# A minibinder against a DprA winged helix domain

The target was the DprA winged helix domain-containing protein from Breoghania sp. L-A4, possibly just one domain of it: MRPRILTDQRAPRRALERNATSVLAGLADLYAAHPGGITAAVLIAAHGLHLRSASIVLIELVVSRQVAFHATPQGYVTAVWPLDALPPMGADERTLLRLVATEVRAGPVSIDRLATVSAVSRSVTAVLASRLAVKGVLSLVETRSGRTVQITERYRDAR

The starting design was a 91-residue minibinder: MKKKSKEEEEKELEKGYKLAKEIYNELVDSGKKPDLEEAKELIEKRAKENGLSDDAVFFMFFMLIVEMLQQGYMSYEKAEEFRDEIIDLFE

Modelled complex:
């Protein structure tokens, strides 16, 4: 049991809910204007949000899986888009996805198995799988025998 | 009422991301499970040491969660726990 305590501060939670709803409702239009993705700076400008509010909204939307995202090492989130949009994938990610689609016919497949079959290092395979997971394409599940992957229902239904 | 130029804000976001990445690497190198209190202490310390605003702390938390999810260090279920605690701790 977990009390939802914003002690005597109900206005911050309502503001978060309003801002998250507003961002989500306007996301398709914003994505159309920024087909490579939507950054925190773009969200700030589009919705008149301060940095704190934008950051909290992004945490909420990403963690609740209402948006997919692609972060790069050059700075900050470079792409946030609706989950039903086809996410941009690099060639290595597409190659891994094809392998996963083949291998999961017998059930979820381990990172170790994928690395072995592709002759790609376990660490590179794990990074590629994780990037696809944050894009909403794969789900990663920790099991007793290691981390396994499956193609998400959402991605499978979209194509 | 203090306002930052667009260029100052973008520089702050870039620095915040770099620091969050460094903190991610430190947490991974420690071999410990993700611990929000430890992450909070590191983020607040690094932000202060580098002259970043209090608001940048929230951006650093966002980027740390993204990095952990992207690299597979954290499950979505654990990230939900972090989100709930971040919301409770800060607002």
């Amino acid at each position: 049991m977990r009390p939802r305590i914003l002690t005597d501060q109900r206005a911050p939670r309502r503001a978060l809910e309003r801002n998250a709803t507003s961002v989500l409702a306007g996301l398709a239009d914003l994505y159309a204007a920024h087909p490579g993705g939507i950054t925190a700076a773009v969200l700030i400008a589009a919705h008149g949000l301060h940095l704190r509010s934008a950051s909290i909204v992004l945490i909420e939307l990403v963690v609740s899986r209402q948006v997919a995202f692609h972060a790069t090492p050059q700075g900050y989130v470079t792409a946030v888009w609706p989950l039903d949009a086809l996410p941009p994938m690099g060639a290595d990610e597409r190659t891994l996805l094809r392998l996963v689609a083949t291998e999961v016919r017998a059930g979820p497949v381990s990172i170790d198995r994928l690395a072995t079959v592709s002759a790609v290092s376990r660490s590179v395979t794990a990074v590629l799988a994780s990037r696809l997971a944050v894009k909403g394409v794969l789900s990663l599940v920790e099991t007793r025998s290691g981390r396994t992957v499956q193609i998400t229902e959402r991605y499978r239904d979209a194509r | 009422m203090k306002k930052k130029s667009k260029e100052e804000e973008e520089k702050e976001l870039e620095k915040g991301y770099k620091l969050a990445k460094e903190i991610y690497n430190e947490l991974v190198d420690s071999g410990k499970k993700p611990d929000l209190e430890e992450a909070k202490e590191l983020i607040e310390k690094r932000a202060k040491e580098n002259g970043l605003s209090d608001d940048a702390v929230f951006f650093m938390f966002f980027m740390l969660i993204v990095e952990m999810l992207q690299q597979g260090y954290m499950s979505y279920e654990k990230a939900e726990e972090f989100r709930d605690e971040i919301i409770d701790l800060f607002e």

The site centred on a target helix carrying L51, R52, S55, I56, I59, E60 and V63, flanked by F69 and the loop after it on one side and by P12 and L16 on the other. Binder helices 3 and 4 lay against it, while helix 1 reached target L51 and the loop.

All structures and binding outcomes here were predicted, with no experimental measurements behind them. Each design was made from, and compared with, the best so far, called the reference.

## The end of helix 3 and its loop

The first edit, V66S, replaced a binder valine that rested on target F69. Predicted binding was essentially unchanged. Serine kept that contact, and binder F59 picked up target A40, so valine's branched hydrocarbon seemed dispensable.

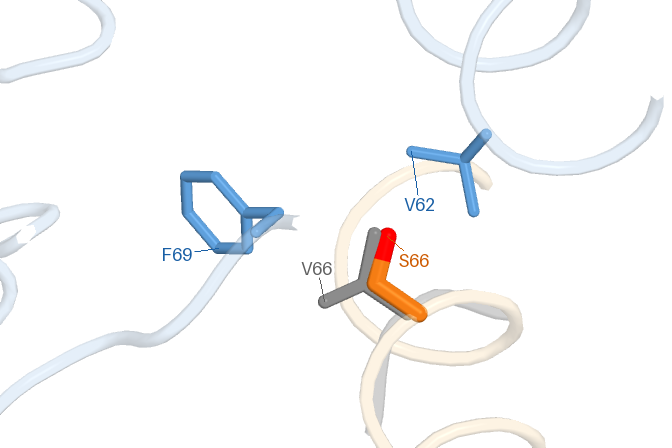
V66S beside target V62 and F69, with the old side chain gray, the new one orange and target residues blue. Throughout, dashed lines are the polar contacts of just the one model drawn; the description keeps to bonds found in a majority of the models.

Y73F removed the hydroxyl from a binder loop residue that had no stable hold on the target. The design was less likely to bind, by the model. Phenylalanine made no lasting contact either, leaving the loss unexplained by the interface.

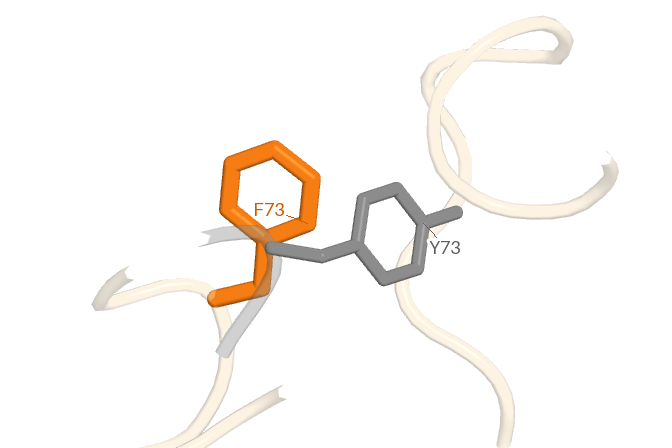
Y73F, with no target residue near enough to draw.

## Around target R52 and E60

D55I came with D88S. Binder D55 had lain against target L51 and formed a salt bridge with R52, whereas D88 only grazed target R13. Predicted binding fell sharply. Isoleucine still touched R52 but could not pair with its charge, and serine made no steady contact. The binder shifted, and its F59 lost target L51 and S55. The missing salt bridge was a plausible cause, though neither edit was tested alone.

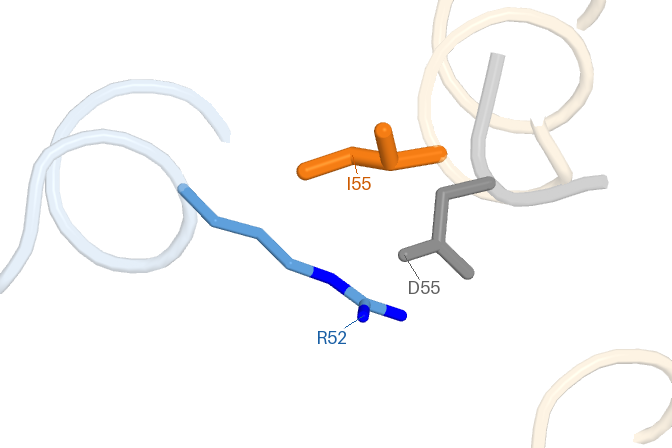
D55I next to target R52.

The next design combined L13F and R83N. Binder L13 had touched target L51 and Y76, while R83 lay across target I59 and V63 and formed a salt bridge with E60. By the model, binding became much less likely. The phenylalanine found no stable partner, and asparagine kept only a hydrogen bond to E60. The binder's D55 salt bridge and F59 contacts also disappeared, suggesting that one or both edits had disturbed the wider interface.

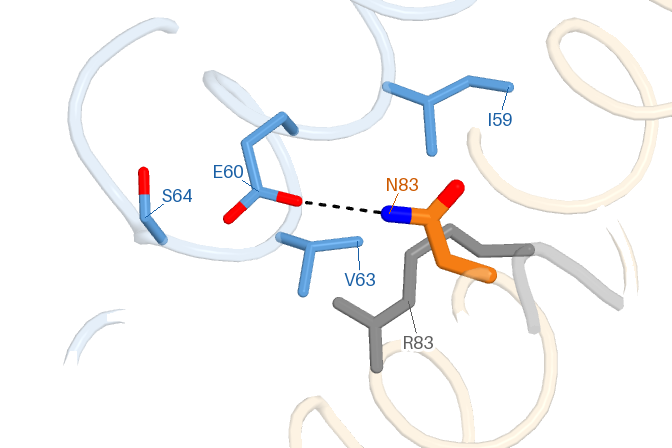
R83N with target I59, E60, V63 and S64.

R83S changed the same arginine, this time alongside F61W, at a binder residue that had only brushed target I59. Predicted binding was greatly reduced. Serine scarcely reached target I59 and V63, tryptophan made no steady contact, and binder I86 and I87 lost their hydrophobic partners. Both R83 designs suggested a need for arginine's long stem and charged tip, although each carried a second edit.

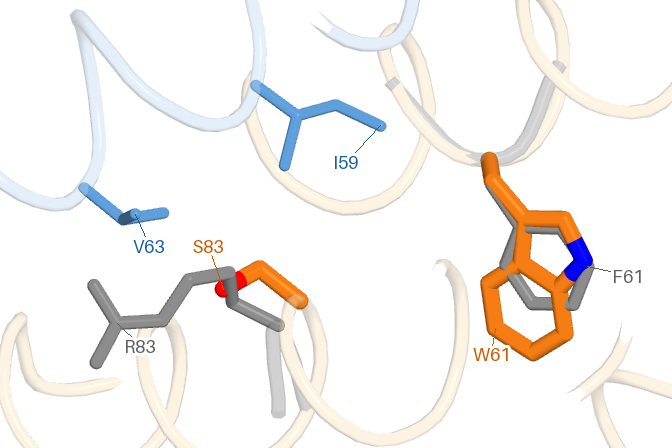
R83S and F61W, with target I59 and V63.

## Position 59 and the helix 4 side

F59N replaced the binder ring that sat on target L51, at a residue also making a backbone hydrogen bond with target S55. This design was far less likely to bind, by the model. Asparagine only skimmed target R52 and I56, the pose moved, and binder D55, F58 and F62 each lost a contact. A small amide probably could not fill the hydrophobic space that the ring had occupied.

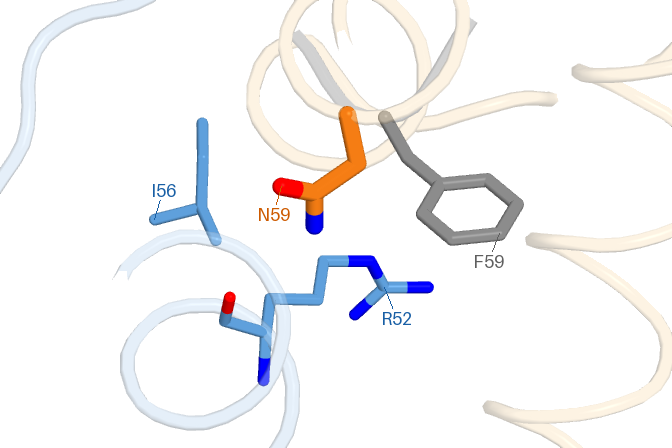
F59N near target R52 and I56.

Y76L and E91P altered both ends of the helix 4 region, where binder Y76 had leaned on target R65 and the terminal E91 on target P12. A large drop in predicted binding followed. Leucine still met R65, proline hardly reached P12, and binder I87 gained target R13. These modest changes did not account for so large a loss.

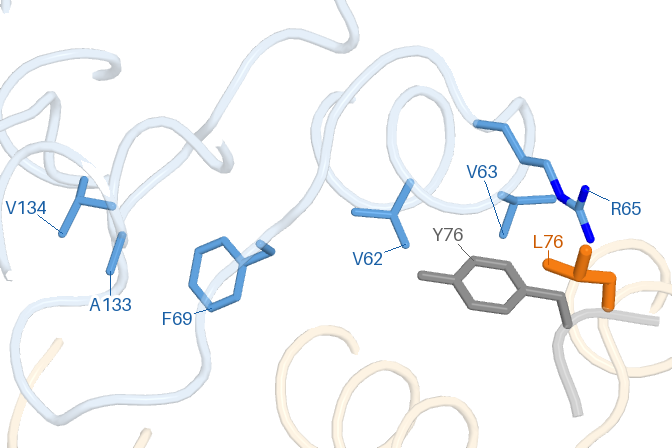
Y76L among target V62, V63, R65 and F69.

D84T, at a binder position without a steady target contact, was paired with E91D, which shortened the side chain on target P12. Predicted binding was strongly reduced. Neither new residue held on to the target. Losing P12 may have mattered, as may threonine's poor fit to helices, but the two could not be separated.

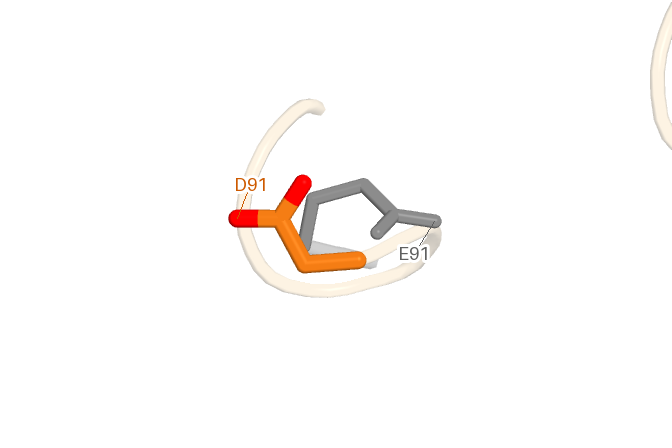
E91D, with no target residue within drawing range.

E91P returned with E14R, the latter replacing a binder glutamate at the fringe of target Y76. The model rated this design less likely to bind. Arginine lay against that tyrosine and hydrogen-bonded to it, while proline left P12 and merely grazed target R52. The added hydrogen bond was evidently not enough to improve the pair.

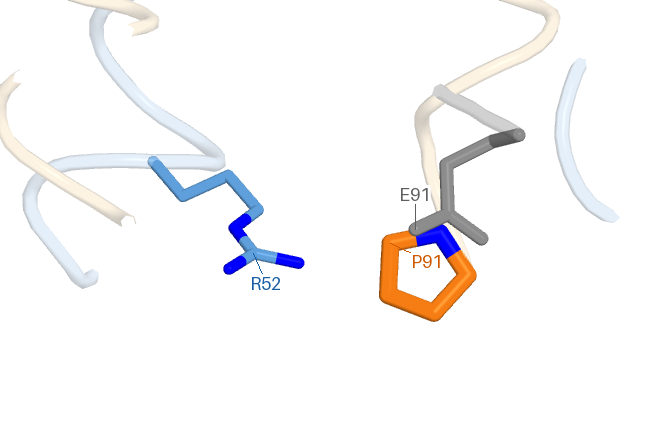
E91P near target R52.

## Along helix 3 and its neighbours

A56V enlarged a binder alanine that only just reached target L51. Predicted binding was reduced. Valine came no closer to useful contact, and neighbouring D55 no longer packed against target R52. A branched side chain may have crowded this turn of the helix.

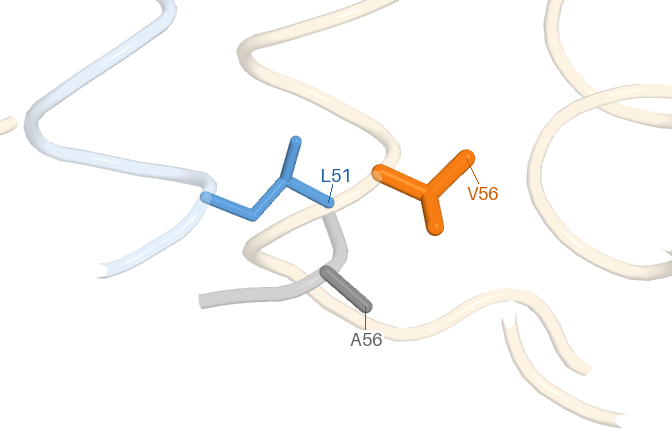
A56V beside target L51.

V66A and I87L changed the binder residues resting on target F69 and L16, respectively. The design was about as likely to bind as the reference, by the model. Both contacts survived, and leucine added target R13. As with serine earlier, position 66 appeared to tolerate a smaller side chain.

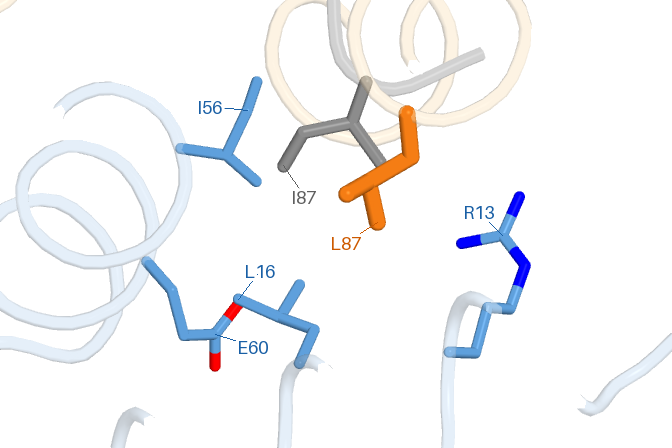
I87L with target R13, L16, I56 and E60.

F59M was combined with E91D, changing the binder's contacts with target L51 and S55 and with target P12. Predicted binding declined. Methionine settled on target S55 and I56 instead of L51, aspartate had no steady partner, and the pose shifted. A flexible chain may have been a poor substitute for the ring, though E91D could also have contributed.

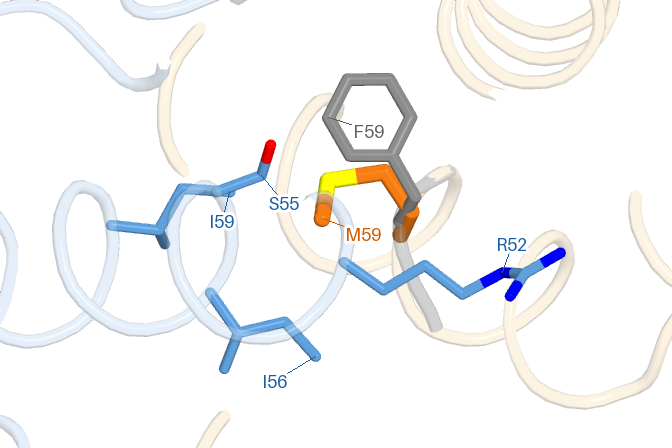
F59M with target R52, S55, I56 and I59.

M63N replaced a binder methionine that lay on target A71. Predicted binding improved, and this design became the reference. Asparagine hydrogen-bonded to target T78, while binder V66 gained T78, F59 gained target A40 and I87 gained target R13. A short amide probably suited the threonine's polar surroundings and let helix 3 sit more snugly.

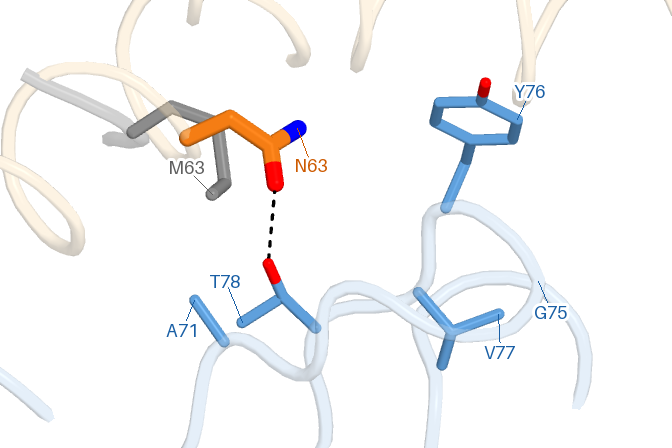
M63N beside target A71, V77 and T78.

On this background came F59S and Y76F. Binder F59 now touched target A40, L51 and S55, and binder Y76 touched target V63 and R65. The design was less likely to bind, by the model. Phenylalanine preserved the contacts at 76, but serine retained only a glancing touch on S55. Binder D84 gained a salt bridge with target R13 while other contacts lapsed. Loss of the ring at 59 was the likelier cause.

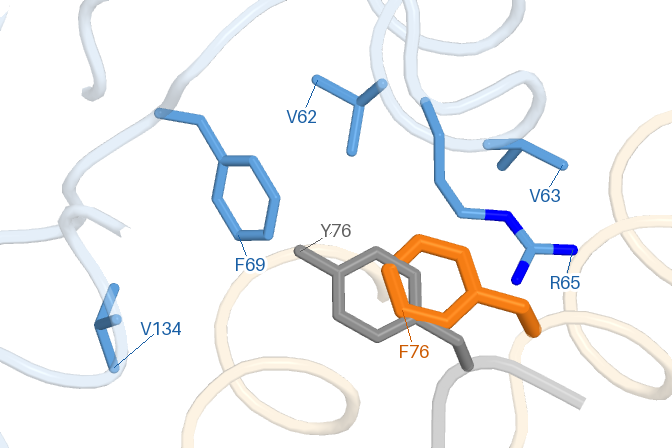
Y76F among target V62, V63, R65 and F69.

## The hydrophobic face and the F69 edge

E12D shortened a binder side chain at the margin of target L51, and I86R replaced one nestled against target I59. Predicted binding was severely reduced. No reliable pose emerged, so new contacts could not be read. Putting a charge against the target's isoleucine was a possible, unisolated cause.

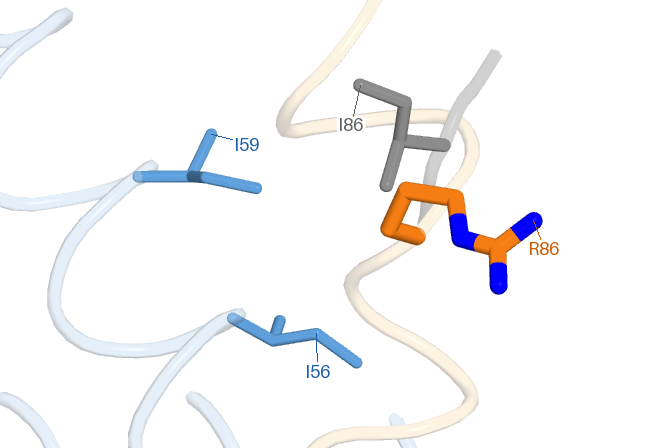
I86R overlaid on the reference pose, with target I56 and I59.

F59Y added a hydroxyl to the binder ring on target A40 and L51. Its companion, Q70M, replaced a glutamine that hydrogen-bonded to the backbone of target A71 and touched target R131 and V134. This design was more likely to bind, by the model, and became the reference with N63 retained. Tyrosine kept the packing and the S55 backbone hydrogen bond, while methionine exchanged glutamine's contacts for target F69. Preserving one aromatic contact while adding a hydrophobic one may have helped, but neither edit could be credited alone.

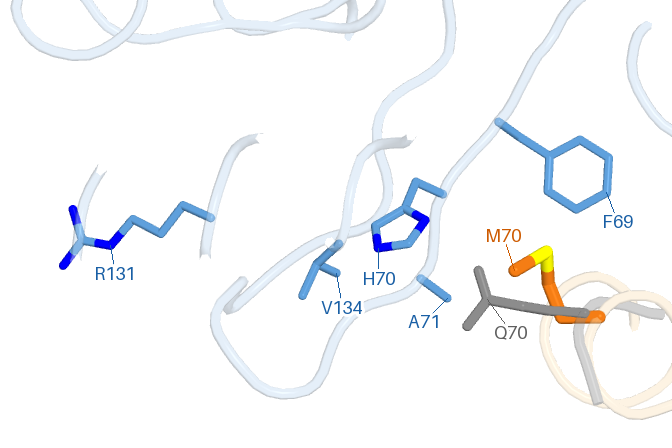
Q70M beside target F69, H70 and A71.

F58R and F61H replaced two binder rings, the first lying on target R52 and I56, the second just brushing target I59. Binding became far less likely, by the model, and the binder could not be placed with confidence. Arginine may have repelled R52, and losing both rings may have weakened the binder's own hydrophobic packing.

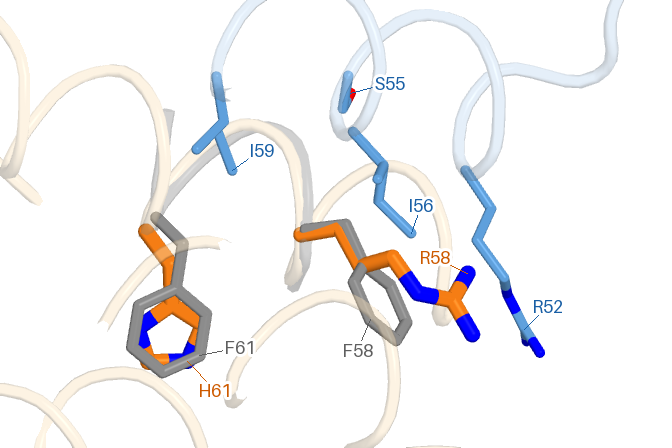
F58R and F61H overlaid on the reference pose, with target R52, S55, I56 and I59.

## What the target wants

The best design carried M63N, F59Y and Q70M: MKKKSKEEEEKELEKGYKLAKEIYNELVDSGKKPDLEEAKELIEKRAKENGLSDDAVFYMFFNLIVEMLMQGYMSYEKAEEFRDEIIDLFE

Its predicted binding was greatly improved over the start, and its interface was modelled with confidence.

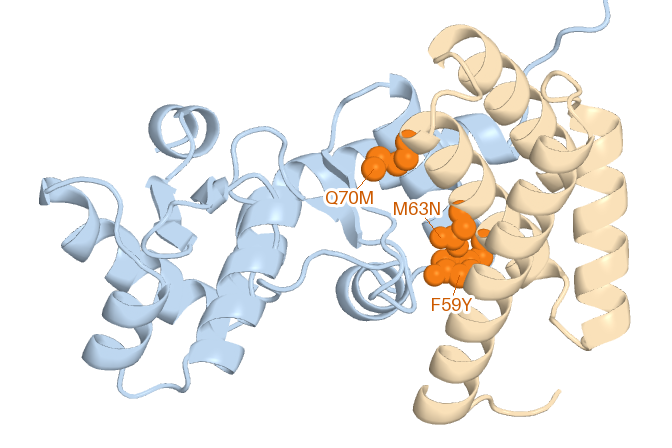
The final complex, with the target pale blue, the binder pale orange and side chains differing from the start as orange spheres.

The predictions favored a hydrophobic centre with matched polar partners around it. Binder position 59 did best with an aromatic ring against target A40 and L51, assisted by binder L13. Binder F58, F62, I65 and I86 covered the patch around target I56 and I59. At its edges, binder D55 paired with target R52, and binder R83 reached across to target E60. The clearest single gain came from asparagine at binder 63, facing target T78. Methionine at binder 70 suited target F69 in combination with binder Y59, while position 66 accepted smaller residues.

The predictions argued against a non-aromatic residue at binder 59, valine at 56 and phenylalanine at 73. More tentatively, because the evidence came from paired edits, they favored keeping both salt bridges, leaving binder E91 alone and keeping positive charge out of positions 58 and 86.